Mutational analysis of an antibody Fv modelled against SdhE

The target is the FAD assembly factor SdhE from a Gammaproteobacteria bacterium.

Target sequence (residues cited without a prefix): MERRLRWQCRRGLLELDLLLLRFVDEQYFTLDADNQQVFQALLKLPDQTLLSWVQGQEIPADEFKNIIINITQ

Starting Fv (heavy chain H:, light chain L:, each numbered sequentially): VH: QVQLVQSGGEVKKPGASVKVSCKASGYTITQYQTSWVRQAPGQGLEWMGWIFPKIRWTKYAQKVQGRVSMTIDTHTSTANMELRSLRSDDTAVYYCAKGDGGVGEISPFEQLDVWGQGTTVTVSS VL: DVVMTQSPLSLPVTLGQPASISCRSSQSLDDSRGYNYLSWFQQRPGQSPRRLIYKVSNRASGVPDRFSGSGSGTDFTLKISRVEAEDVGVYYCMQYDDIIYTFGGGTKVEIK

Structure prediction before any mutation:
Amino acid sequence: MERRLRWQCRRGLLELDLLLLRFVDEQYFTLDADNQQVFQALLKLPDQTLLSWVQGQEIPADEFKNIIINITQ
Amino acid sequence: QVQLVQSGGEVKKPGASVKVSCKASGYTITQYQTSWVRQAPGQGLEWMGWIFPKIRWTKYAQKVQGRVSMTIDTHTSTANMELRSLRSDDTAVYYCAKGDGGVGEISPFEQLDVWGQGTTVTVSS
Amino acid sequence: DVVMTQSPLSLPVTLGQPASISCRSSQSLDDSRGYNYLSWFQQRPGQSPRRLIYKVSNRASGVPDRFSGSGSGTDFTLKISRVEAEDVGVYYCMQYDDIIYTFGGGTKVEIK
Repeated sequence: MERRLRWQCRRGLLELDLLLLRFVDEQYFTLDADNQQVFQALLKLPDQTLLSWVQGQEIPADEFKNIIINITQ
Repeated sequence: QVQLVQSGGEVKKPGASVKVSCKASGYTITQYQTSWVRQAPGQGLEWMGWIFPKIRWTKYAQKVQGRVSMTIDTHTSTANMELRSLRSDDTAVYYCAKGDGGVGEISPFEQLDVWGQGTTVTVSS
Repeated sequence: DVVMTQSPLSLPVTLGQPASISCRSSQSLDDSRGYNYLSWFQQRPGQSPRRLIYKVSNRASGVPDRFSGSGSGTDFTLKISRVEAEDVGVYYCMQYDDIIYTFGGGTKVEIK
């Protein structure tokens, strides 16, 4: 369960992987079900999209803005 | 040229605290993970935790959670581990070790490639 | 936590003969991309540990080619093709999958 979630965070991009894994370690399990589903949907997006958002090169889609902020803090 | 040099051995009483220092040279300490590993007399290696300074992420082994603090002093290029509320079973040699893999690496965490010389901490009444 | 079990606990060997050390994990160390997160360390008497092998089979810099690693999933092996006197010490496997690290209990290699 938690291990399967961490496997989904391992994209092979060190800085992205670290940020996603830290979020799972520190925040994910404190979220309500709706926000957990937002994170799970985020993990289905392409690596290039996620990288561009966490690096601040593109503005995240509205439904992901808050979770990206929490991932990068 | 990469080197980790640790502070000298210490003798402490139960209930005290100890701070072990680990000075890094030959690399930028904030770009890599630093791990702490201890070894009780005649025993195996026990991971205590690590710190990733760049993303401000620190993880401690459950056994020492609540009693340990790991920090980085960037000005002196030094990793510090403080263990509080010492008990006799904290008697051990304490090692720091450098993670492999920094900014721009595509490899997963390649860990513990360079080790300090060890710091003996003895806890006795 | 992933538990790492090494065998044997003690391994007396004759100089020039091969040695084999087993490490078993309580969970698979394979990731979705085929990487295995297992390293081997050597600790000679009175010294700090030294990394020998990372990602199962990759020798660290300066490690002689008589050391080799193999395995996948839950079963891993360190082999020394011909034991030399300097190989005396304790050998540890370590998993570094995900967030926490776990060492095996160690295998003491001795010359008999």

Every structure and effect on binding reported here comes from computation, not experiment.

Versus the starting design, the first incumbent, the H:I55N/H:F109E/L:D31S mutant is predicted to bind worse. Originally, H:I55 and H:F109 rest against L18, H:F109 also meets L21, and L:D31 lies on W7. The mutant cannot be placed reliably, but polar replacements plausibly suit these leucines poorly.

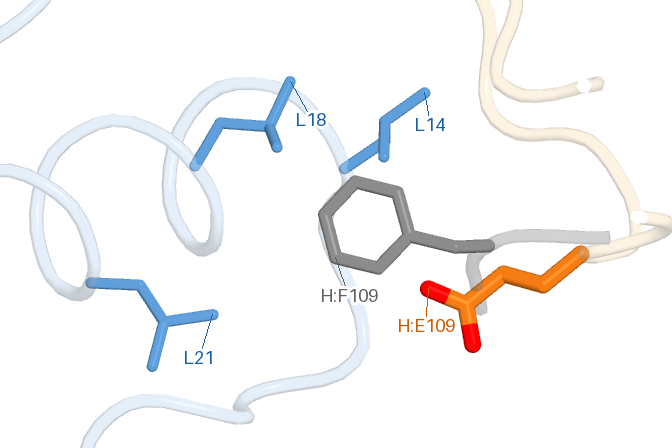
H:F109E overlaid on the earlier pose near L14, L18 and L21, with the old side chain gray, the new one orange and target residues blue. Only one of the repeated predictions is pictured each time, with dashes for its possible hydrogen bonds; the description keeps to bonds found in a majority of the models.

Introducing H:I55H, H:F109L and L:D98G greatly decreases predicted affinity. The same two leucine-facing residues change, and glycine removes the carboxylate that pairs with R6. With no dependable pose, these possible costs cannot be separated.

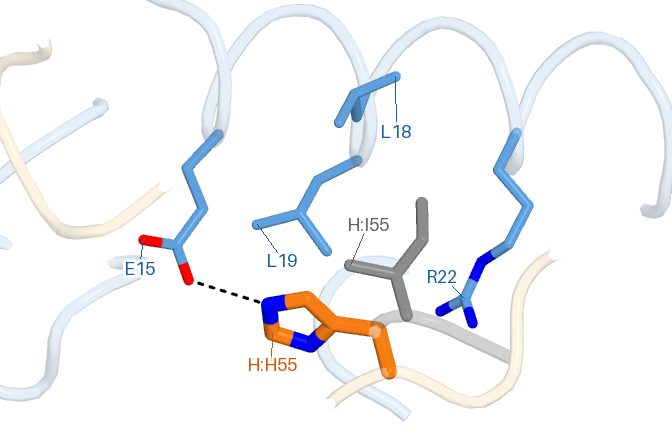
H:I55H beside target residues E15, L18, L19 and R22.

L:D31T with L:S32M is roughly binding-neutral in the model, and the incumbent stays. L:T31 largely releases W7, while L:M32 settles against W7 and R11. The pose shifts, pairing L:R33 with D47 but bringing it near the like-charged R11 and loosening heavy-chain contacts with L18 and D25. Gains and losses appear to cancel.

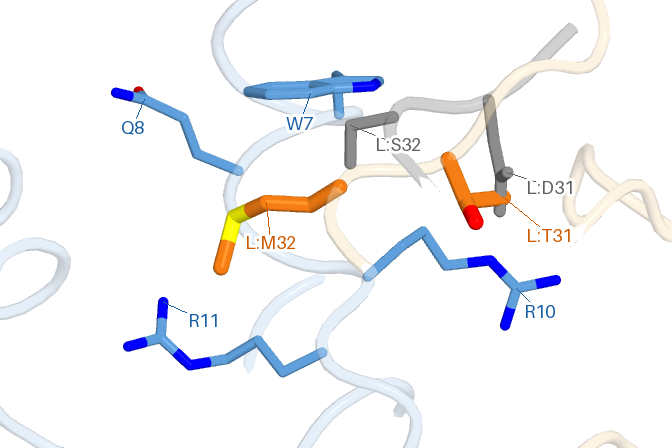
L:S32M and L:D31T with W7, Q8, R10 and R11.

The H:W57A/L:S32N/L:D97G mutant is expected to bind less tightly than the incumbent. H:W57 spans L18, L21, R22 and D25, hydrogen-bonding to the last, and L:D97 forms salt bridges with R3 and R10. The new arrangement is uncertain, but alanine and glycine supply neither that broad surface nor that charge.

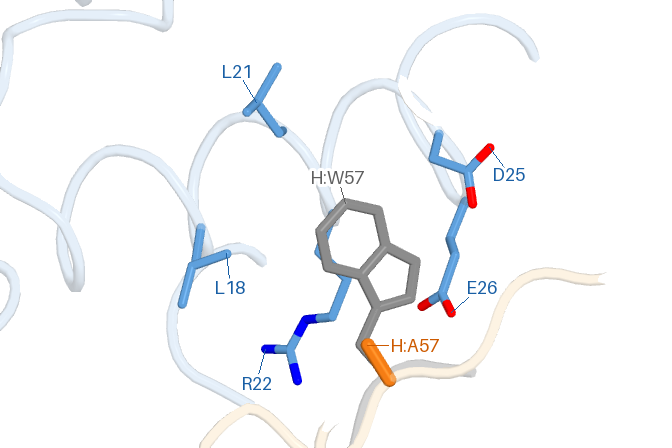
H:W57A overlaid on the earlier pose, with L18, L21, R22 and D25.

Compared with the incumbent, H:W57L/H:I106S/H:F109W is predicted to bind far worse, and yields no trustworthy pose. H:I106 only grazes G12 beforehand, whereas the other two positions cover L18 and L21. Both remain hydrophobic, which suggests that shape also matters on this patch.

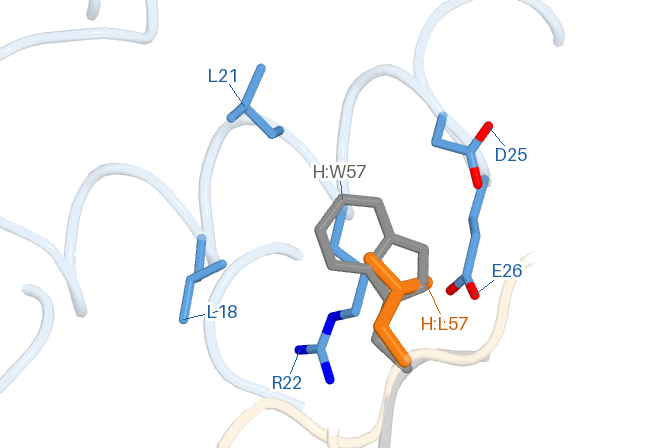
H:W57L superimposed on the earlier pose beside L18, L21, R22 and D25.

Introducing H:F52D, H:K59Y and L:D30Q sharply lowers computed affinity. An acid replaces the ring lying on L18, and the lysine that pairs with D25 disappears; L:D30 has little contact to lose. Either heavy-chain mutation could be costly, although the mutant's placement is unresolved.

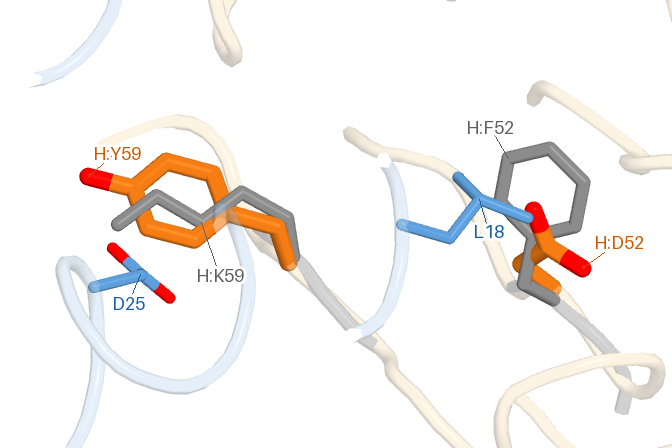
H:K59Y and H:F52D overlaid on the earlier pose, with L18 and D25.

L:D31G with L:I99T is a large predicted gain for binding, and both mutations enter the incumbent. L:G31 only brushes W7 and R10, and L:T99 contacts L21 where isoleucine met R6 and D25. In the shifted pose, H:W50 reaches L18, H:K54 lies against E15, and L:D30 gains a backbone hydrogen bond to R10. H:F109 leaves L18, and some D25 contacts lapse. The smaller side chains may let the Fv seat better, but neither mutation is tested alone.

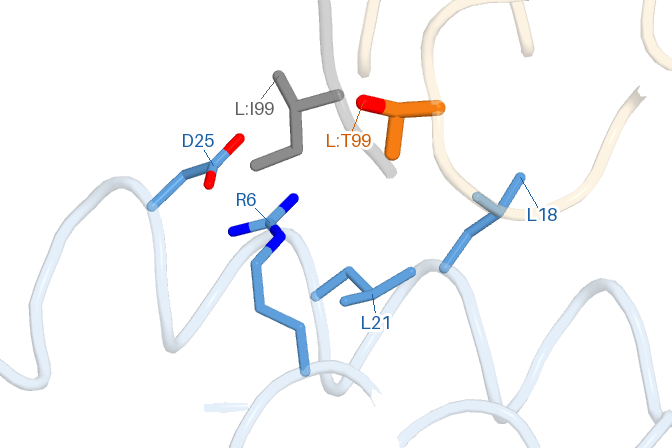
L:I99T among R6, L18, L21 and D25.

Taken as a pair, L:S32R and L:Y96T are expected to give weaker binding than the new incumbent. L:S32 lies on W7 and hydrogen-bonds to the R10 backbone. Arginine trades those bonds for packing and puts positive charge near R11, while the L:D30 bond to R10 also disappears. Position L:96 has no stable target contact before or after.

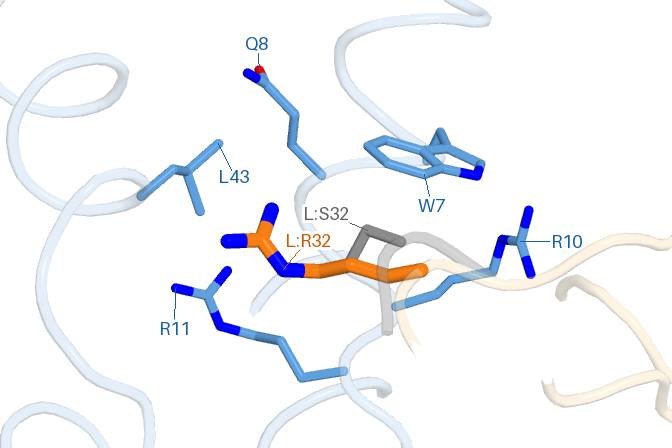
L:S32R with W7, Q8, R10, R11 and L43.

Against the incumbent, H:I106D/L:R33E binds far worse in the prediction. H:I106 has no persistent partner, but L:R33 lies against R11 and forms a salt bridge with D47. Charge reversal would break that bridge, though no reliable pose is available to confirm this explanation.

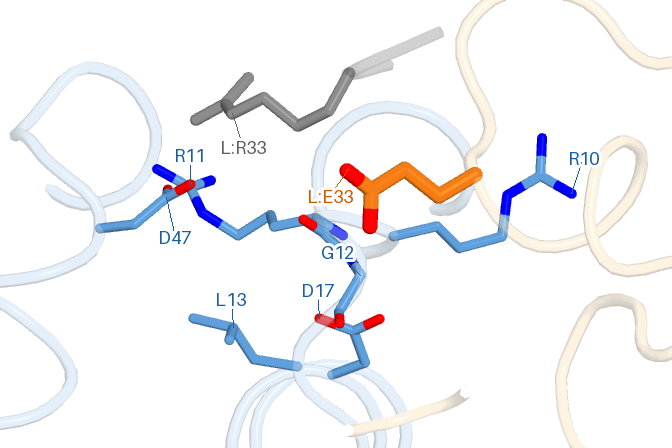
L:R33E overlaid on the earlier pose near R10, R11, D17 and D47.

Introducing H:F109G with L:R33E decreases modelled affinity. L:E33 still touches R11 but no longer pairs with D47. H:F109 is already disengaged, and its replacement merely skims L14, so leaving D47 without its partner is the likelier cost.

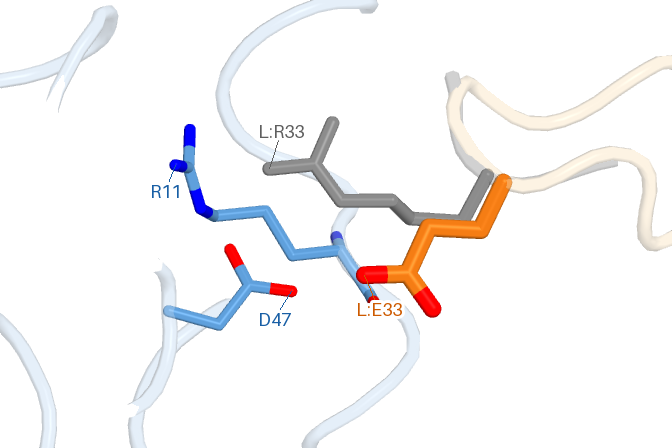
L:R33E with target residues R11 and D47.

H:G101W/H:E105Y/H:S107L/L:Y35E is a predicted loss for binding. H:W101 adds packing on L14 and L18, and H:Y105 newly reaches E15, L16, L51, V54 and Q55. H:L107 finds no lasting partner, and L:E35 keeps the tyrosine's contact with G12. The contacts do not explain the loss.

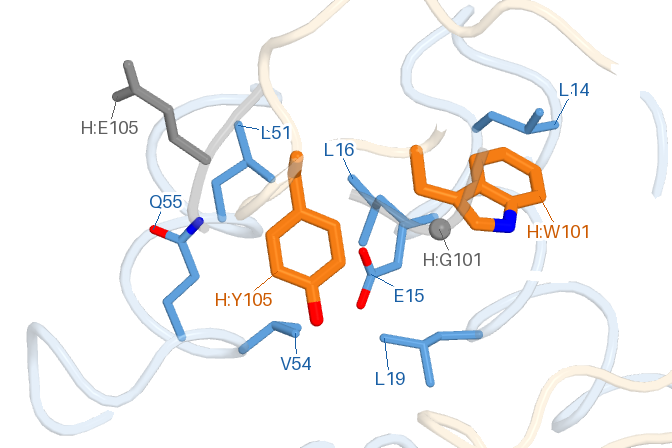
H:E105Y and H:G101W near L14, E15, L16, L51, V54 and Q55, with the old binder overlaid on the new pose.

The H:F52M/H:I55T/H:G104R/H:I106V mutant is expected to bind much less tightly than the incumbent. H:F52 and H:I55 together cover L14, L18 and L19, while H:G104 sits at the edge of L51 and Q55 and H:I106 is unengaged. Poorer leucine coverage or crowding by arginine could be responsible, but the mutant's geometry is uncertain.

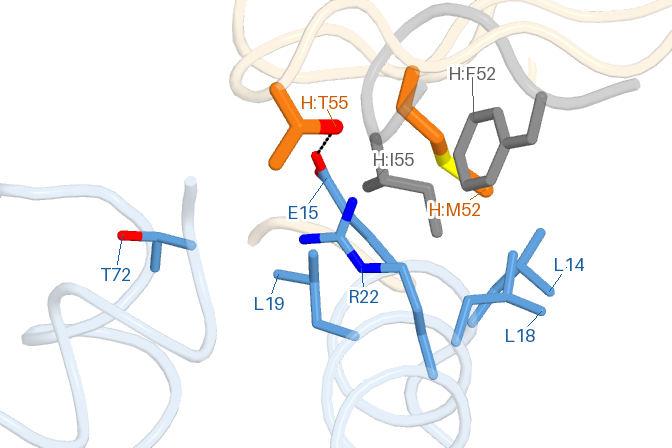
H:I55T and H:F52M with L14, E15, L18, L19 and R22.

Versus the incumbent, L:D30S/L:S32V/L:Y37R/L:D97N is predicted to bind worse. Hydrogen bonds from L:D30 to W7 and R10, L:S32 to R10, and L:Y37 to G12 are lost. L:N97 exchanges a salt bridge with R10 for a backbone hydrogen bond. New bridges from L:R37 to D17 and L:D98 to R10 apparently fail to compensate.

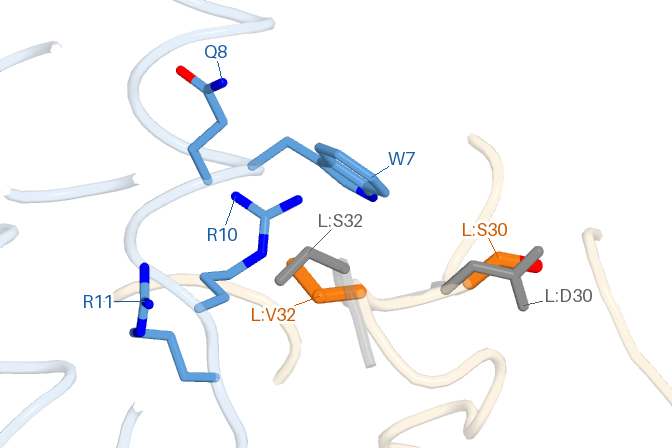
L:S32V and L:D30S beside W7, Q8, R10 and R11.

Introducing H:I106D, H:E110R and L:S32R increases predicted affinity, and all three are carried forward. CDR-H3 now hydrogen-bonds to the target's main chain: H:D106 to G12 and H:G102 to L14 and E15 through their own backbones, and H:S107 to L14. H:R110 makes no regular contact, while L:R32 lies on W7 and Q8 and again forfeits the serine's bonds to R10. Both H:I106D and L:S32R appear in earlier unfavorable mutants, so the benefit probably depends on the combination, perhaps through the shape of CDR-H3.

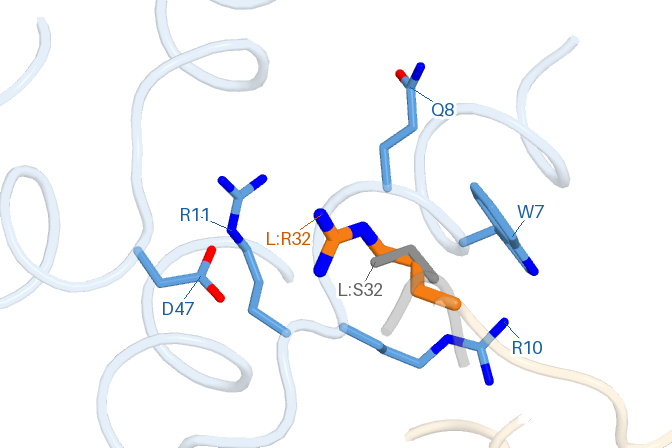
L:S32R with W7, Q8, R10, R11 and D47.

H:Q33L/H:F109G/L:R33E/L:Y96T is a computed gain for binding and becomes the incumbent. H:L33 sits against L14, a nonpolar match that glutamine only approached. H:G109 and L:T96 have no consistent target contacts. Elsewhere, L:Y37 packs against G12 and L:D98 against R10, and H:R56 no longer lies near the like-charged R22. L:E33 gives up the bridge to D47, but L:R32 now supplies one, which may explain why the reversal is tolerated here. No single mutation can be credited.

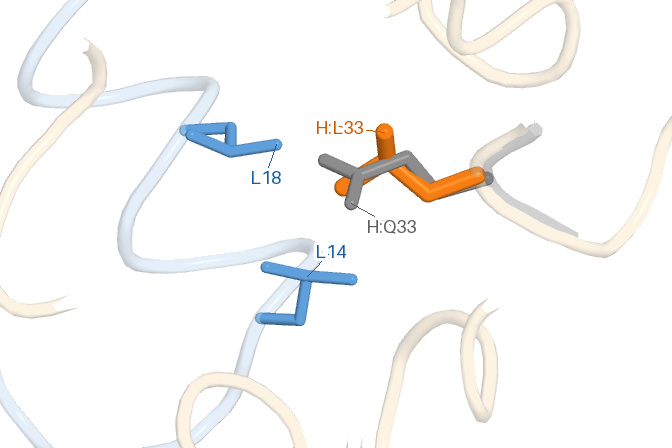
H:Q33L beside L14 and L18.

This mutant is the best design overall, with a confidently modelled interface and far better predicted binding than the start. It carries H:Q33L, H:I106D, H:F109G, H:E110R, L:D31G, L:S32R, L:R33E, L:Y96T and L:I99T.

Final sequence: VH: QVQLVQSGGEVKKPGASVKVSCKASGYTITQYLTSWVRQAPGQGLEWMGWIFPKIRWTKYAQKVQGRVSMTIDTHTSTANMELRSLRSDDTAVYYCAKGDGGVGEDSPGRQLDVWGQGTTVTVSS VL: DVVMTQSPLSLPVTLGQPASISCRSSQSLDGREGYNYLSWFQQRPGQSPRRLIYKVSNRASGVPDRFSGSGSGTDFTLKISRVEAEDVGVYYCMQTDDTIYTFGGGTKVEIK

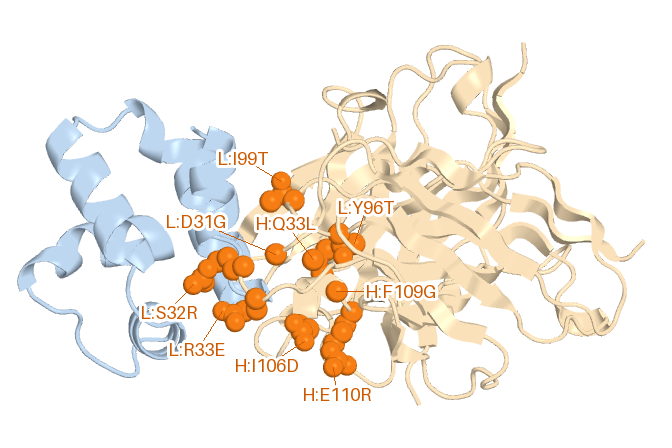
The whole final complex, with the target pale blue, the binder pale orange and side chains that differ from the start as orange spheres.

The predictions favor a binder that covers L14, L18, L19 and L21 with aromatic residues at H:50, H:52 and H:57 and aliphatic ones at H:33 and H:55. Complementary charges surround this patch: lysines at H:54 and H:59 for E15 and D25, aspartates at L:97 and L:98 for R10 and R6, and an arginine at L:32 or L:33 for D47. Glycine at L:31 together with threonine at L:99 is also favored, as is a CDR-H3 that hydrogen-bonds to the backbone of G12, L14 and E15. With the caveat that every mutant combines several changes, the predictions argue against shrinking the CDR-H2 hydrophobic residues or making them polar, leaving D47 unpaired, and assuming that extra bulk in CDR-H3 will help.